Target, a DUF3568 family protein from Halomonas: MRRWLLGFVLTVTLGGCASMAPPAPAEPATGNVPGSVVEVLDESMALLMESGYVIRHADADLGRVEAILGRWPGYRVRLEVQPAERGSRVEMTALRGGYPLPPDLLEPWLMTLRSRLGSGL

Starting antibody Fv: VH: QVQLVQSGAEVKKPGASVKVSCKASGYTFTDYEMHWVRQAPGQGLEWMGRIDPSDGDTKYAPRLQDRVTMTRDTSTSTVYMELSSLRSEDTAVYYCARLDLLTDRYKTVWGQGTTVTVSS VL: DVVMTQSPLSLPVTLGQPASISCKSSQSVYEELVGTQLNWFQQRPGQSPRRLIYKVSNRDSGVPDRFSGSGSGTDFTLKISRVEAEDVGVYYCMQSLYFPYTFGQGTRLEIK

The site centred on the target's helical stretch from D104 to R116, with neighbouring strands and loops and the tail ending at L121. All structures and outcomes were computed, not measured in an assay. Antibody residues are marked heavy or light, and unmarked residues belong to the target. Numbering runs sequentially along each chain.

## Heavy E33Y

The substitution heavy E33Y, in CDR-H1, was predicted to stabilize binding relative to the start. The glutamate had rested against M111, close to the like-charged E107. Tyrosine packed against E107, M111 and R114, probably replacing repulsion with useful contact, and heavy L101 took over from heavy L102 against M111. This mutant became the reference, the best design so far and the base for the next.

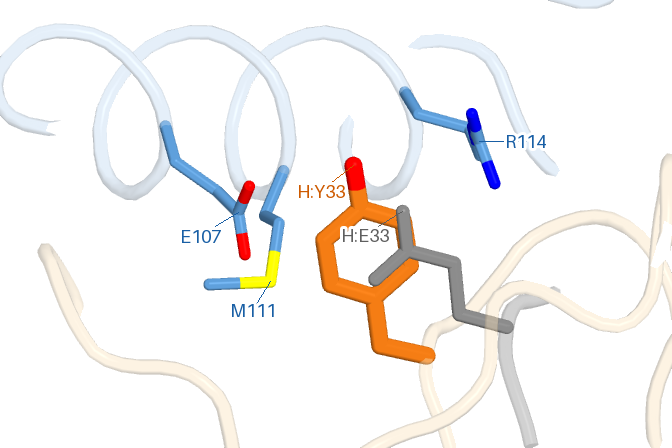
Heavy E33Y beside E107, M111 and R114, with the old side chain gray, the new one orange and target residues blue. In every panel, a dashed line is a polar contact in that particular model; the text counts only contacts that most of the models share.

## Heavy R98L

The heavy R98L mutant, altered in CDR-H3, was expected to bind more tightly than the reference and replaced it. Arginine had hydrogen-bonded to the L121 backbone, whereas leucine only grazed that residue. However, heavy Y27, Y32 and Y106 now gathered against L121, which may have outweighed losing both the bond and the packing of heavy Y106 against G120.

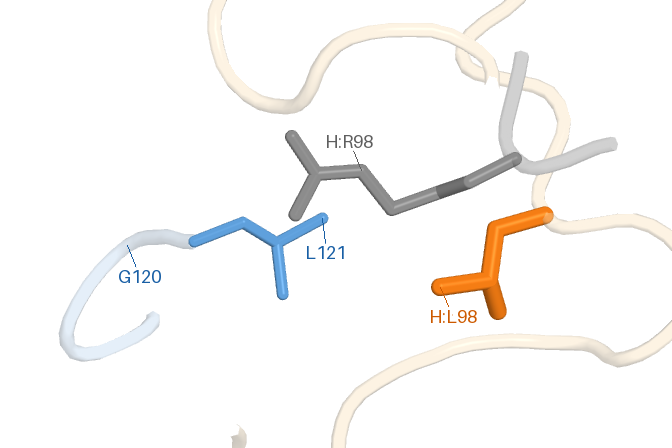
Heavy R98L near G120 and L121.

## Light Q37I

After light Q37I, in CDR-L1, predicted affinity was about the same, and the reference stood. Isoleucine packed against P108, which glutamine had scarcely reached. Heavy D31 gained a hydrogen bond to S119, while heavy Y33 lost contact with E107, so gains and losses may have cancelled.

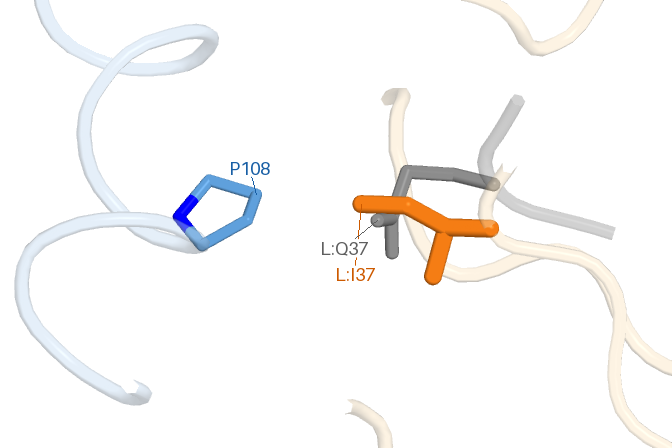
Light Q37I beside P108.

## Heavy R50K and light Y98L

With heavy R50K in CDR-H2 and light Y98L in CDR-L3, the modelled grip was essentially unchanged, and neither was kept. Lysine preserved arginine's salt bridge to E107, and leucine preserved tyrosine's contact with L105. Retaining charge and hydrophobic surface apparently sufficed, although heavy Y33 lost its packing with E107, as did heavy Y106 with S115.

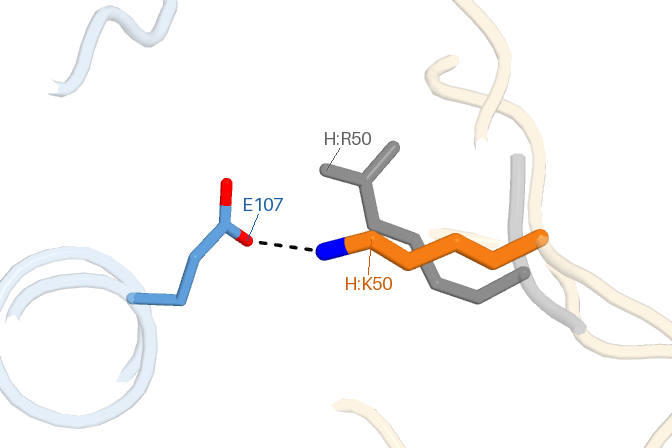
Heavy R50K opposite E107.

## Heavy Y32S

Heavy Y32S, in CDR-H1, was computed to be stabilizing for binding and was carried forward. Tyrosine had hydrogen-bonded to the G120 backbone and leaned on L121; the small serine merely brushed R114. Contacts also lapsed between heavy D31 and P34, heavy D55 and N32, and heavy R105 and R116. These losses did not explain the improvement.

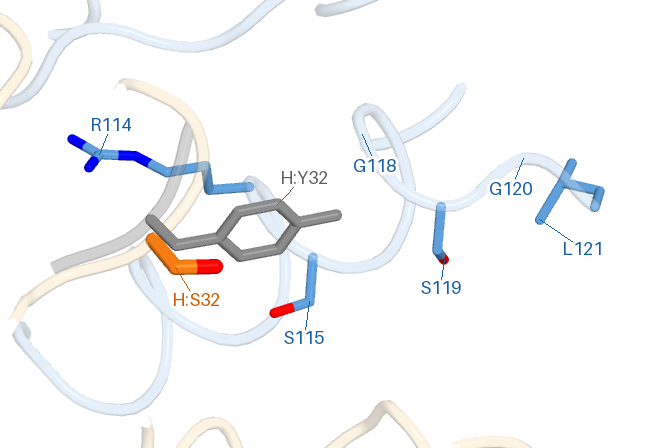
Heavy Y32S with R114, S115 and the tail from G118 to L121.

## Heavy R50K and light E31D

The mutant combining heavy R50K with light E31D, in CDR-L1, was expected to bind far less tightly and was dropped. In the reference, heavy R50 paired with E107, while light E31 formed a salt bridge to R96 and touched L101. The mutant could not be placed reliably on the target, leaving its contacts unknown. Because heavy R50K had been tolerated in another pairing, aspartate's shorter reach was the likelier cause, but neither substitution was tested alone.

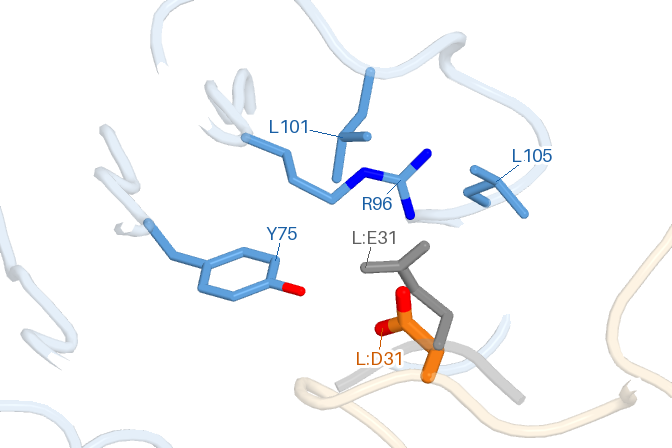
Light E31D with Y75, R96, L101 and L105.

## Heavy K59S

After heavy K59S, in CDR-H2, predicted affinity was much lower, so lysine stayed. It had formed a salt bridge with D104, whereas serine made no consistent target contact. A short, neutral side chain presumably lacked both the reach and the charge to engage that carboxylate.

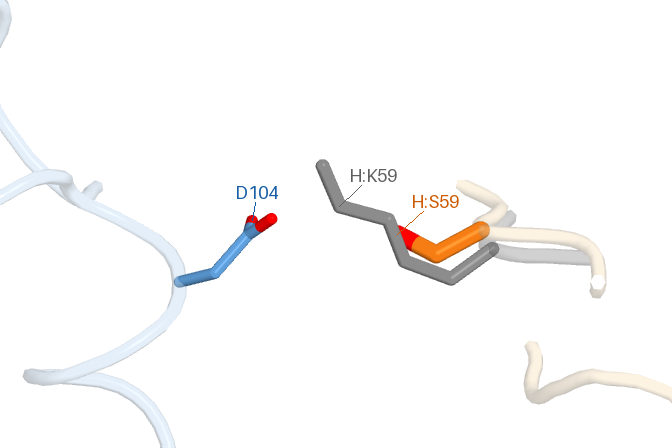
Heavy K59S opposite D104.

## Light V34I

The modelled grip of the light V34I mutant, altered in CDR-L1, was far looser, and valine was retained. Both side chains lay against P108 and W109, but light Q37 lost its contact with P108. The extra carbon may have crowded a close fit against the helix, though the contacts hardly explained so large a penalty.

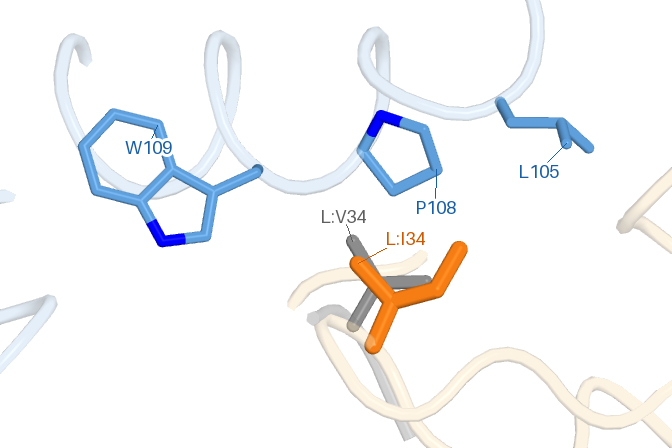
Light V34I beside L105, P108 and W109.

## Heavy D55F

Heavy D55F, in CDR-H2, was predicted to destabilize binding and was not kept. In the reference, aspartate formed a salt bridge with R89. Phenylalanine instead lay against N32 and R89, and heavy D31 gained a backbone hydrogen bond to R114. These contacts apparently could not replace the charge pair.

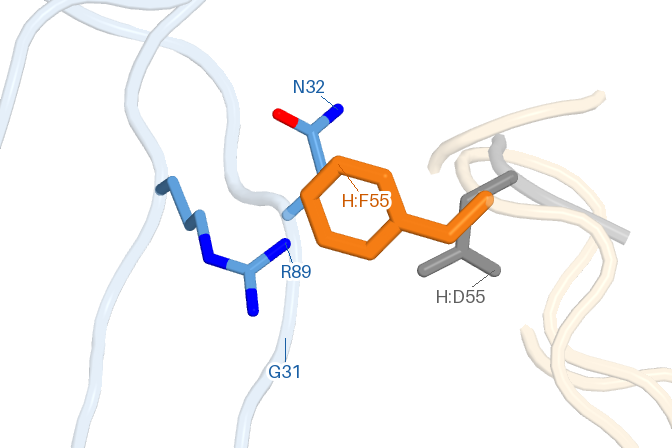
Heavy D55F near G31, N32 and R89.

## Heavy D52N

The heavy D52N mutant, also altered in CDR-H2, was expected to bind less tightly, leaving the reference in place. Aspartate's salt bridge to R114 gave way to glancing contacts with G31, N32 and R114. Heavy D55 also lost its bridge to R89, although heavy D31 gained a backbone hydrogen bond to R114. Since asparagine is similar in size, the missing charge was the probable cause.

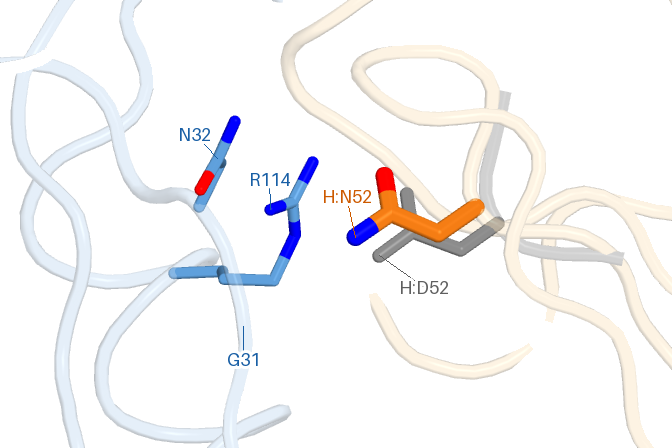
Heavy D52N near G31, N32 and R114.

## Light L33V

After light L33V, in CDR-L1, computed affinity was about the same, and leucine remained. Leucine had nestled against Y53, M92 and W109; valine kept the aromatic partners but no longer reached M92. The methionine contact therefore appeared dispensable.

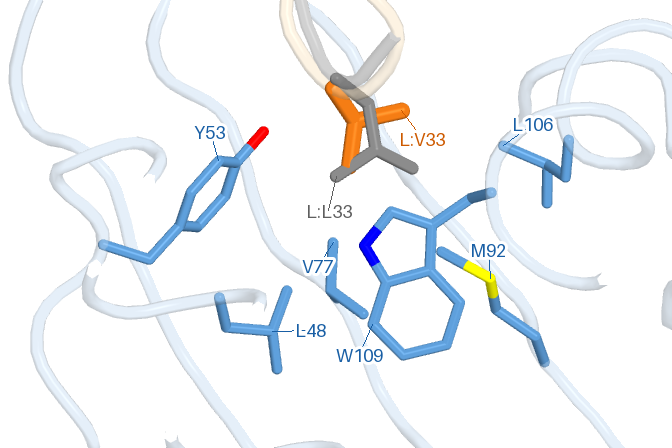
Light L33V among L48, Y53, V77, M92, L106 and W109.

## Light L33W

With light L33W, the predicted grip was far looser, and the mutant was set aside. Tryptophan kept Y53 and W109, lost M92, reached Y75, L101 and L106, and hydrogen-bonded to the L105 backbone. Heavy R105 and Y106 also gained contacts, but light E31 parted from L101 and light Q37 from P108. Given that valine was tolerated, the bulky ring probably disturbed the seating of CDR-L1.

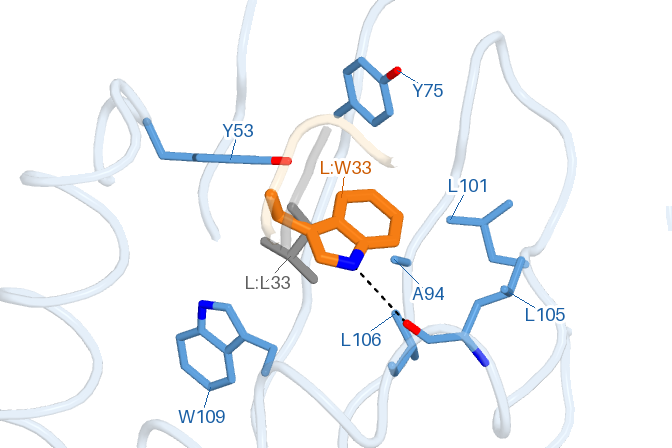
Light L33W among Y53, Y75, A94, L101, L105, L106 and W109.

## Heavy L98R and heavy L102V

Together, heavy L98R and heavy L102V, both in CDR-H3, were computed to stabilize binding and gave a new reference. Heavy L98 had made no lasting target contact, and the restored arginine regained its hydrogen bond to the L121 backbone. Heavy V102 met P108, M111 and T112, where leucine had met only T112. Heavy D100 also gained a hydrogen bond to S115, and heavy T103 settled against T112. The compact valine may have suited the helix better, particularly as removing the arginine had earlier been favorable, but the two effects were not separated.

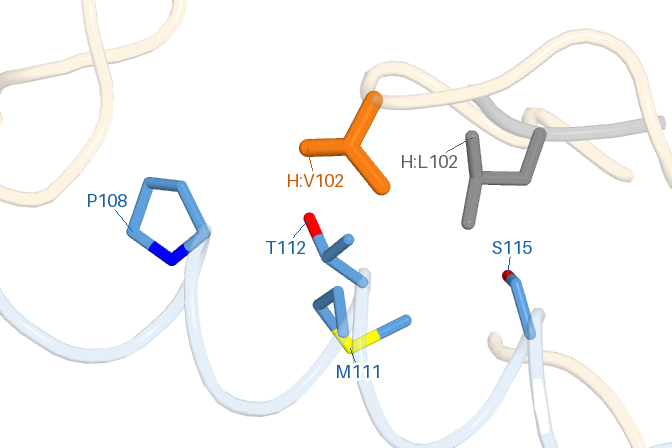
Heavy L102V with P108, M111, T112 and S115, the old binder overlaid on the new pose.

## Heavy D31W

The heavy D31W mutant, altered in CDR-H1, was expected to bind about as well as the reference and was not adopted. Aspartate's backbone hydrogen bond to R114 gave way to ring packing against N32, V33, P34, R86 and R114. Heavy S54 gained a hydrogen bond to R114 as heavy T30 lost one. The broader contact seemingly only offset what was given up.

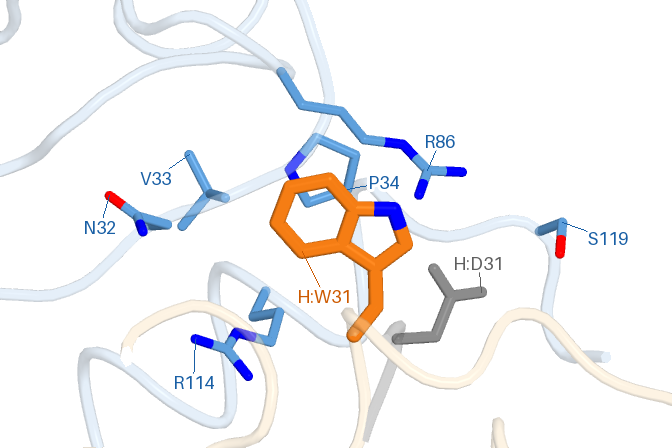
Heavy D31W with N32, V33, P34, R86, R114 and S119.

## The final design and the target's preferences

The best design carried heavy Y32S, E33Y and L102V, with heavy R98 restored and the light chain unchanged. It was predicted to bind far better than the start, and its interface was modelled with confidence.

Final Fv: VH: QVQLVQSGAEVKKPGASVKVSCKASGYTFTDSYMHWVRQAPGQGLEWMGRIDPSDGDTKYAPRLQDRVTMTRDTSTSTVYMELSSLRSEDTAVYYCARLDLVTDRYKTVWGQGTTVTVSS VL: DVVMTQSPLSLPVTLGQPASISCKSSQSVYEELVGTQLNWFQQRPGQSPRRLIYKVSNRDSGVPDRFSGSGSGTDFTLKISRVEAEDVGVYYCMQSLYFPYTFGQGTRLEIK

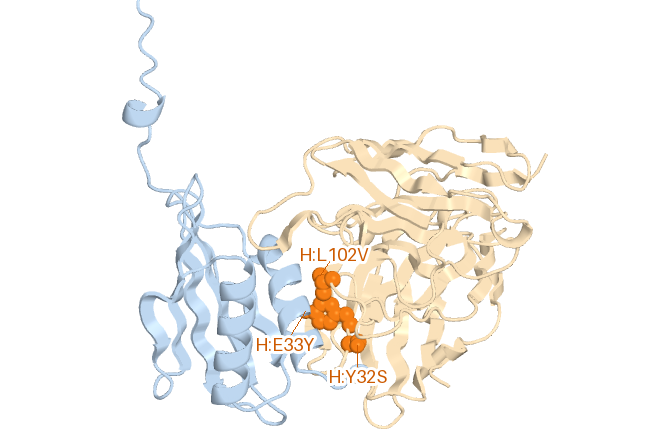
The whole final complex, with the target pale blue, the binder pale orange and side chains differing from the start as orange spheres.

The predictions favored complementary charges around the helix: a long positive side chain at heavy 59 for D104, and negative ones at heavy 52 and 55 for R114 and R89. Less directly, they supported a positive residue at heavy 50 for E107 and glutamate at light 31 for R96.

For packing, they favored tyrosine at heavy 33 against E107 and M111, leucine or valine at light 33 against Y53 and W109, and valine at light 34 against P108 and W109. Serine was preferred to tyrosine at heavy 32, and valine at heavy 102 was favored in combination with arginine at heavy 98. The changes to avoid, by these predictions, were placing an acid beside E107, neutralizing the salt bridges, and enlarging light 33 or 34, even where added bulk reached more of the target.